Designing a minibinder against dihydrofolate reductase

The target is dihydrofolate reductase from Bacteroidota: MKLSILAAIDRNYGIGKDNALLWHLPADLRFFKTKTTGHTIIMGRNTFESIGGGKPLPNRTTIILTKNPHYNAPENCKIAHSLQHAIDMCANKDELFICGGAQIYALALPLVHTMYITHVHATLQADTFFPKWNPNEWKKVSETHCDADEKHAYSYTFAEYIKY

The starting minibinder is: GETYNDRIERRALKSPTLGFNFTDILADEASKTKSPAERRRIVGHLKRLRKVAPKFGFSKEAEDAIREYQ

In silico complex, binder last:
Amino acid sequence: MKLSILAAIDRNYGIGKDNALLWHLPADLRFFKTKTTGHTIIMGRNTFESIGGGKPLPNRTTIILTKNPHYNAPENCKIAHSLQHAIDMCANKDELFICGGAQIYALALPLVHTMYITHVHATLQADTFFPKWNPNEWKKVSETHCDADEKHAYSYTFAEYIKY
Amino acid sequence: GETYNDRIERRALKSPTLGFNFTDILADEASKTKSPAERRRIVGHLKRLRKVAPKFGFSKEAEDAIREYQ
């Protein structure tokens, strides 16, 4: 089973403020959809509720990570109480995507060998951050630059990193 | 009272990520329902979302659903 992080960050590793993304980048939303469709995704409860309004995204197996033992799973979602519990629930050989928030990324970073990072070319005011990683431990194996346009206020780069 | 979909529609105006994803969720529900009446209600919501939140990006599947089931 492949365990991957999928995240978008600004220049200072910012990912959000007041439980919302710092930007609106339709191309990044489509990248996320393309990458995760047909796969299992893990996210914290706050992220789950903010991105889909309490409903799971279509055509994905969704595992909601929460410490609340009384949280009721929405229809067609699974609940895990630790990252290892979520990983153990995925017995088949699918790719498993870690989709945030910040605490979940921090728990996942020591465990993953692949990161898909969208670098948003901006410095924005954030209150939540992606964990810093050691660049000597990671090889950037691809990147694709995308310009700002009428629907994207910032340029951005889709990057894939593999752990040495 | 205000329905779940009405609340999400209002939130989508302030959260483009939610708006985009919600159009995708509605399109999937429209494709899977066996009820023509429910499908019409879902497509009605998609049409309203397209009118009030043009900035958040509308999924291809949602555009296809409006075209197919209107």

All structures and binding effects described here are computed predictions, and none has been measured.

The first design carries T17V and L18I, and the model says they strengthen the interface. Both lie in binder helix 2. Val17 keeps threonine's contacts with target Leu21, Leu29 and Ile51, a greasy patch. Ile18 trades target Gly52 for Ser50, Ile51 and Gly53. Neither mutation can be credited alone. This design becomes the parent, the best so far, on which further mutations are made.

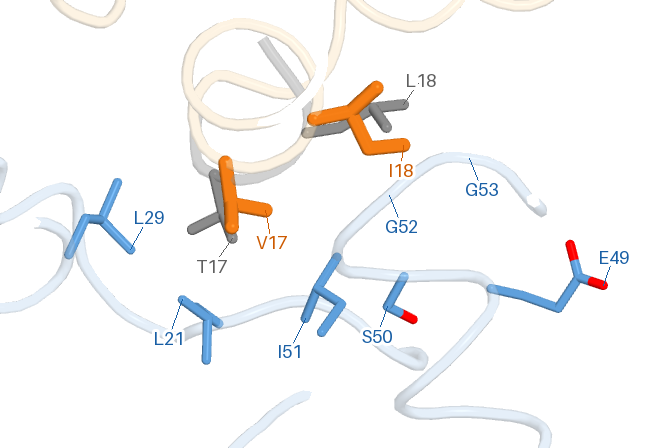
L18I and T17V near target Leu21, Leu29, Ser50 and Ile51, with old side chains gray, new ones orange and target residues blue. Each close-up shows one of several predicted models, with close polar atoms joined by dashes; a bond that most other predictions lack is treated as absent in the text.

Relative to the parent, I8Y with I25Q makes the predicted interaction weaker. In helix 1, Tyr8 adds a hydrogen bond to the backbone of target Gly52. In helix 2, however, Gln25 loses isoleucine's packing against target Pro56 and Leu57, and binder Glu29 loses its salt bridge to target Lys55. These losses may outweigh the gains, and the parent stays.

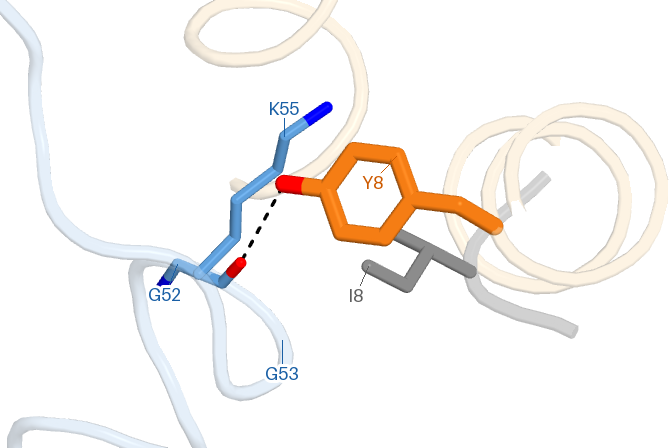
I8Y beside target Gly52, Gly53 and Lys55.

For S15W with E61P, predicted affinity falls far below the parent's. The binder's loop residue Ser15 only grazes target Ser50, whereas Trp15 rests on target Ala20. Pro61 gives up glutamate's salt bridge to target Lys33 and, lacking a backbone NH, may also disturb helix 4. Both mutations are dropped.

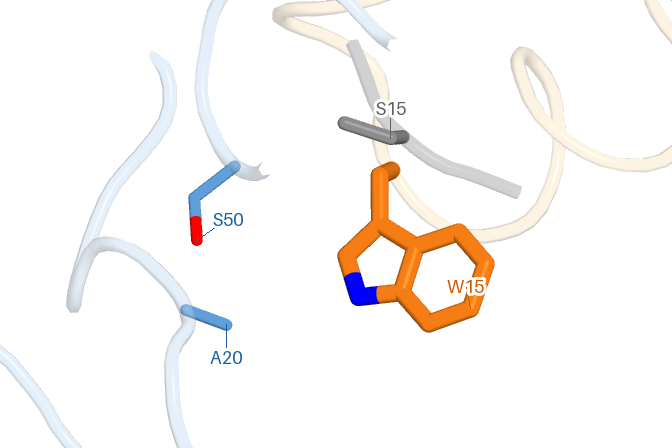
S15W with target Ala20 and Ser50.

The model says Y4F, S15N and P36K leave the interface about as strong as before. Phe4 in helix 1 keeps tyrosine's contact with target Lys55 and adds target Gly54. Neither binder Asn15 nor Lys36, the latter in helix 3, touches the target steadily. The parent is retained.

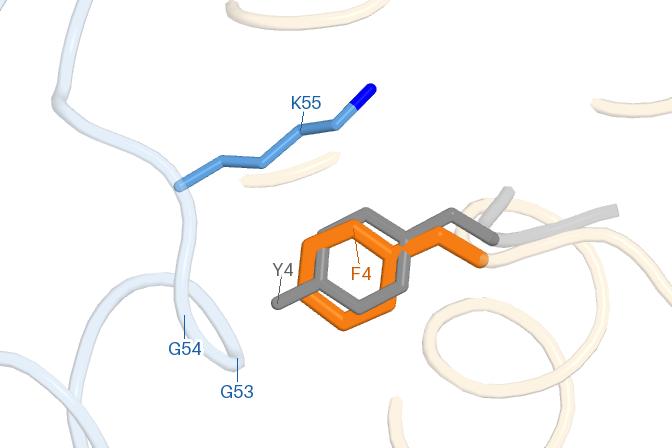
Y4F beside target Gly53, Gly54 and Lys55.

Against the parent, I8N with P16L makes the predicted interaction far weaker, and the binder can no longer be placed reliably. In the parent, Ile8 lies against target Gly53 and Lys55, and Pro16, at the start of helix 2, meets target His24. Asparagine may pack poorly, or the helix may need proline's rigid start. Neither mutation is kept.

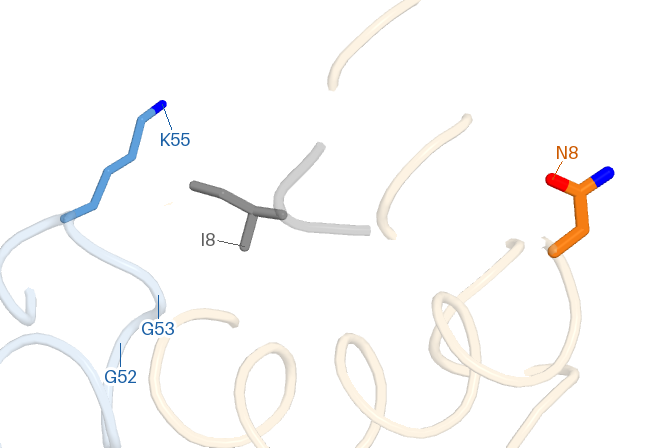
I8N, laid onto the parent's pose, near target Gly52, Gly53 and Lys55.

With Y4F and G19H, predicted affinity improves on the parent's. Phe4 again adds target Gly54, while position 19 in helix 2 has no steady contact before or after. Since the same Phe4 contacts brought no gain alongside S15N and P36K, they do not readily explain this one. Both mutations are carried forward.

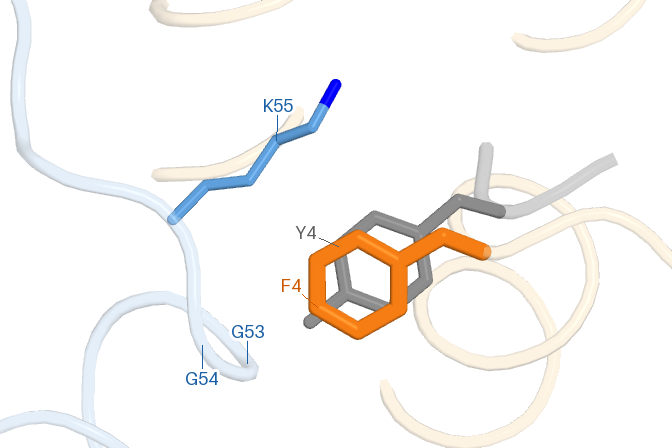
Y4F next to target Gly53, Gly54 and Lys55.

According to the model, N21M and D24E weaken the interface greatly. Both sit in helix 2. Met21 keeps contact with target Ile51 and Leu57 and reaches Phe32, but cannot make asparagine's hydrogen bond to the Ile51 backbone. Glu24 preserves the salt bridge to target Lys33 but leaves target Pro58. Extra grease may be a poor exchange for a well-placed hydrogen bond, and the parent stands.

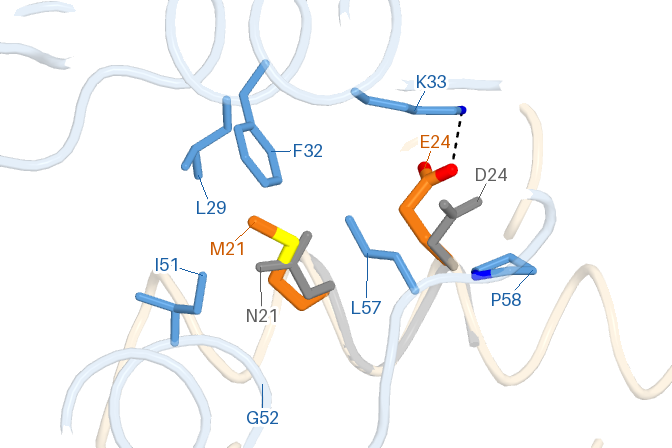
N21M and D24E among target Phe32, Lys33, Ile51, Leu57 and Pro58.

Compared with the parent, F4E, V17T and I18L make the predicted interaction neither stronger nor weaker. Glu4 keeps target Lys55 but loses Gly54, Thr17 loses target Leu29, and Leu18 shifts from target Ser50 and Ile51 toward Gly52. Binder Ile25 gains target Gly52 and Pro58, which may compensate. Undoing the first design's mutations thus has no clear cost in this combination, and the parent is unchanged.

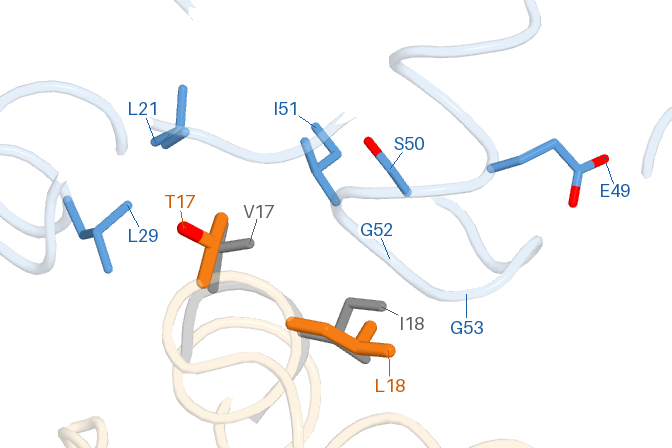
I18L and V17T near target Leu21, Leu29, Ile51, Gly52 and Gly53.

For S15N, R41K and A62V, predicted affinity rises above the parent's. These positions lie in a loop, helix 3 and helix 4 respectively, and none has steady target contact before or after. Elsewhere, binder Pro54 and Gly57 gain backbone hydrogen bonds to target Lys151 and Arg30, and binder Phe58 meets target His24, while helix 2 loses some packing. The effect may be indirect, through how the helices settle together. All three mutations enter the parent.

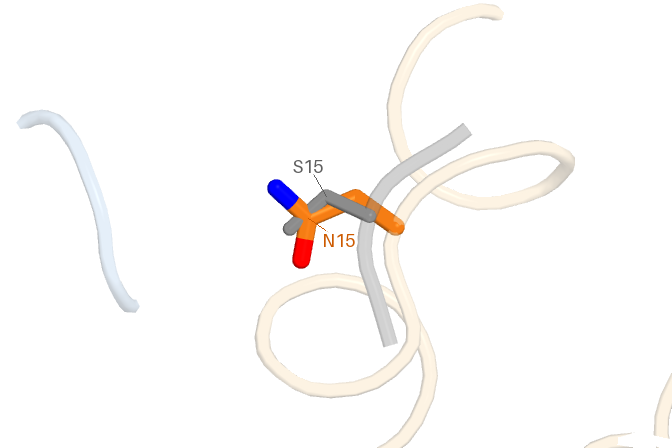
S15N, with no target residue close enough to be drawn.

The model says I8S, D24S and D28I weaken the interface. Ser8 only brushes target Gly53, where isoleucine covers both Gly53 and Lys55. Ser24 replaces the salt bridge to target Lys33 with a hydrogen bond, and Ile28 in helix 2 touches target Pro58 as aspartate does. Lost bulk and lost charge are both plausible causes, and the mutations are discarded.

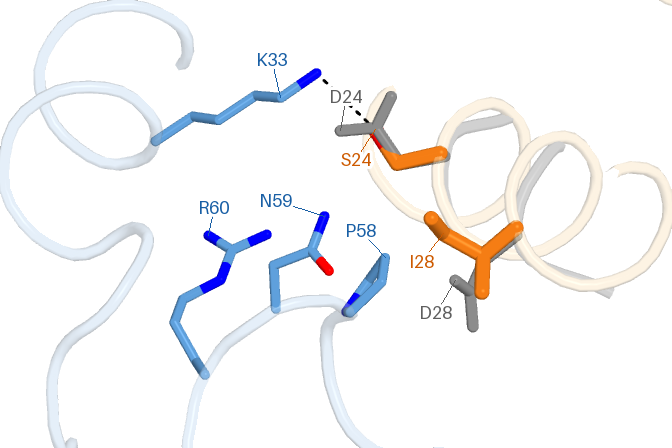
D24S and D28I near target Lys33, Pro58, Asn59 and Arg60.

Relative to the parent, P16D, P54Q and E61Q make the predicted interaction much weaker, leaving no trustworthy pose. In the parent, Pro16 rests on target His24, Pro54 in helix 3 bonds through its backbone to target Lys151, and Glu61 now pairs with target Arg30. Removing two rigid prolines and that charge could loosen several anchors at once. The parent stays.

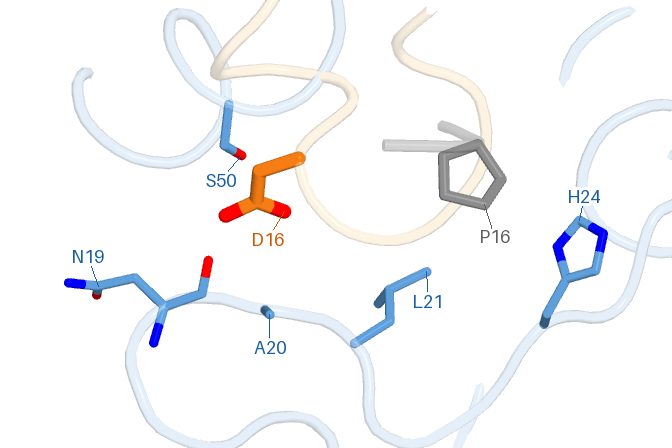
P16D, superimposed on the parent's pose, near target Ala20, Leu21 and His24.

With V17T and E61D, predicted affinity stays about level with the parent's. Thr17, similar in shape to valine, keeps target Leu29 and Ile51. Asp61 is shorter than glutamate but still forms the salt bridge to target Arg30, suggesting that charge matters more than length here. Neither mutation is adopted.

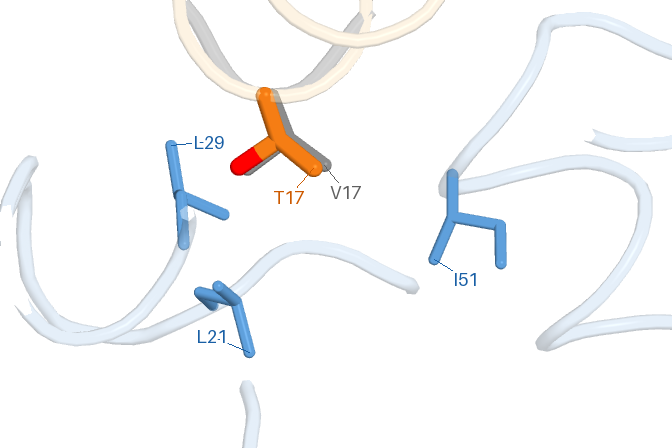
V17T beside target Leu21, Leu29 and Ile51.

In the model, F58L and A65V, both in helix 4, leave the strength of the interface intact. Phe58 lies against target His24, Pro26 and Leu29, whereas Leu58 merely skims target Pro26 and Arg30. Position 65 has no steady contact either way. The ring's packing appears dispensable in this pairing, though the parent keeps it.

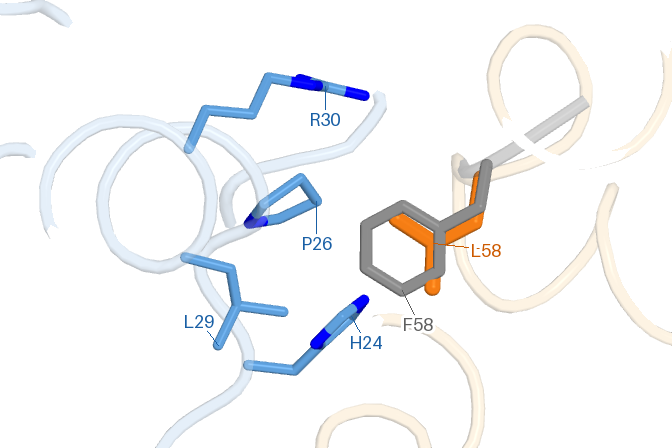
F58L near target His24, Pro26, Leu29 and Arg30.

Set against the parent, F4E, F20M and D24W make the predicted interaction weaker. Glu4 again loses target Gly54. Met20 in helix 2 keeps target Leu29 and Arg30 but loses Lys33, while Trp24 touches that lysine without a salt bridge and leaves target Pro58. Since Glu4 is tolerated in an earlier design, the helix 2 changes are likelier causes. All three are dropped.

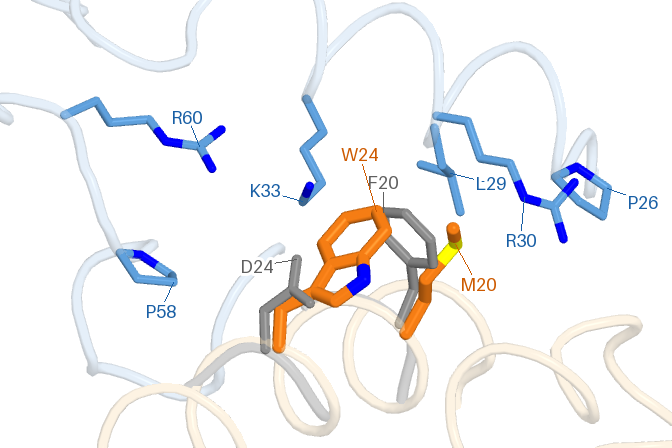
F20M and D24W among target Leu29, Arg30, Lys33 and Pro58.

For F20Y with P54D, predicted affinity shows no real departure from the parent's. Tyr20 retains the ring and its contacts with target Leu29, Arg30 and Lys33. Asp54 keeps the backbone hydrogen bond to target Lys151 and adds a salt bridge to it, perhaps worth little where water competes for the charges. The parent is retained.

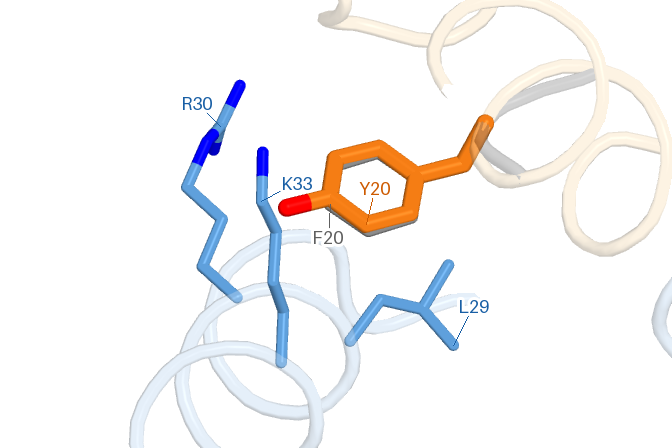
F20Y beside target Leu29, Arg30 and Lys33.

The model says G57N and E61K weaken the interface severely, and it finds no dependable placement. Both original residues engage target Arg30, the loop residue Gly57 through its backbone and Glu61 through its charge. Lysine would be expected to repel that arginine, and asparagine may strain a turn suited to glycine. Neither is carried forward.

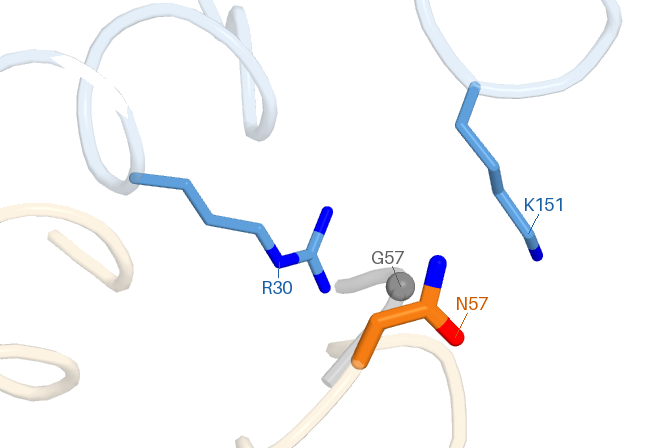
G57N, laid onto the parent's pose, with target Arg30 and Lys151.

Compared with the parent, N21D and F58M make the predicted interaction far weaker, and the pose becomes uncertain. Aspartate resembles Asn21 in shape but lacks the amide that donates a hydrogen bond to the backbone of target Ile51. Because binder position 58 tolerates leucine, N21D is the stronger suspect, though it is not tested alone. The parent stands.

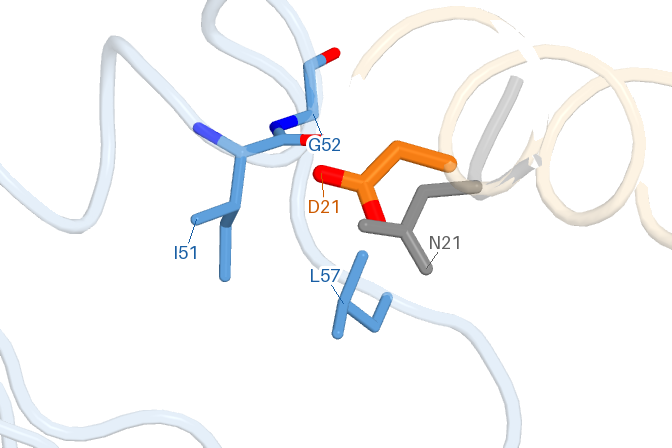
N21D, overlaid on the parent's pose, near target Ile51, Gly52 and Leu57.

With P16D, I18T and N21D, predicted affinity drops far below the parent's, again without a reliable pose. The replaced residues touch target His24, Ser50, and Ile51 with Leu57, respectively. Each aspartate has already appeared in a sharply weaker prediction, and charges in this closely packed stretch of helix 2 may be costly to shield from water. The mutations are set aside.

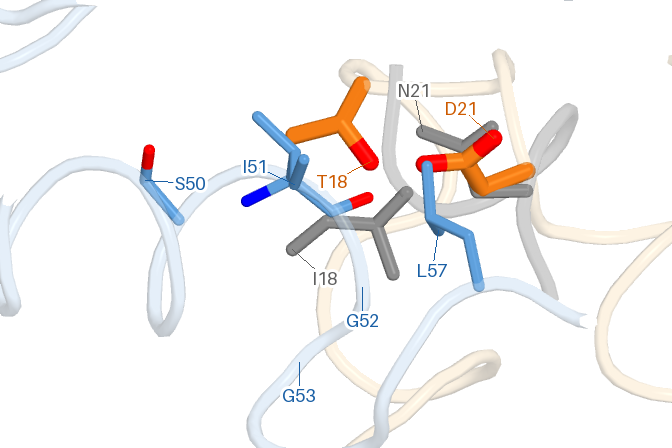
N21D and I18T, laid onto the parent's pose, near target Ser50, Ile51 and Leu57.

According to the model, F4M and K41R leave the interface about equally strong. Met4 covers target Gly54 and Lys55 just as phenylalanine does, so a ring seems unnecessary there. Binder Arg41, like the lysine, makes no steady target contact. The parent is kept.

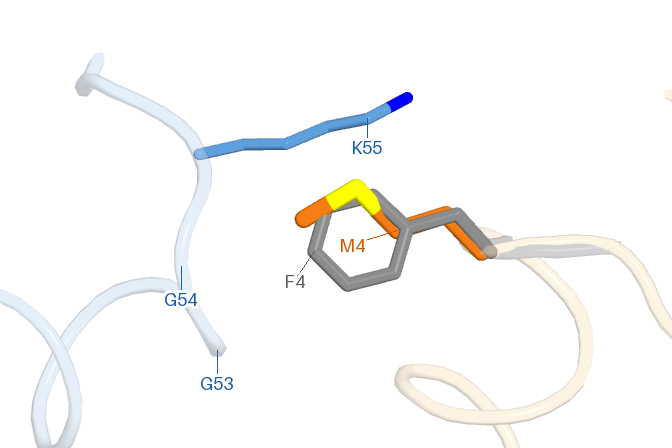
F4M beside target Gly53, Gly54 and Lys55.

The best design overall carries Y4F, S15N, T17V, L18I, G19H, R41K and A62V. It is predicted to bind far better than the start, with a confidently modelled interface. Its sequence is: GETFNDRIERRALKNPVIHFNFTDILADEASKTKSPAERRKIVGHLKRLRKVAPKFGFSKEVEDAIREYQ

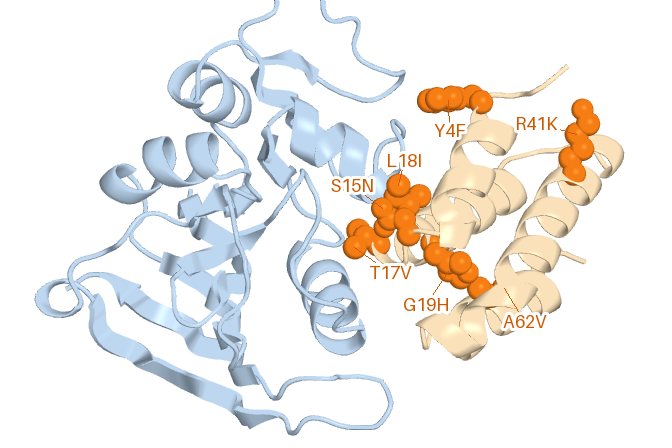
The whole final complex, with the target pale blue, the binder pale orange and side chains that differ from the start as orange spheres.

The predictions favor a binder centered on helix 2, although mutations always come in groups, so each preference is an inference. Binder Asn21 appears central, donating a hydrogen bond to the backbone of target Ile51. Around it, the favored binder residues are proline at 16 against target His24, valine or threonine at 17 against target Leu29 and Ile51, isoleucine or leucine at 18, an aromatic ring at 20 across target Leu29, Arg30 and Lys33, and isoleucines at 8 and 25 beside target Lys55. The target's positive charges are best met by acids: binder Asp24 for target Lys33, Glu29 for target Lys55, and glutamate or aspartate at 61 for target Arg30, which binder Gly57 also engages. Binder positions 4, 54 and 58 allow some variety. The predictions argue against replacing binder Asn21 or Pro16, putting polar side chains at 8 or 25, and removing or reversing the negative charge at 24 or 61.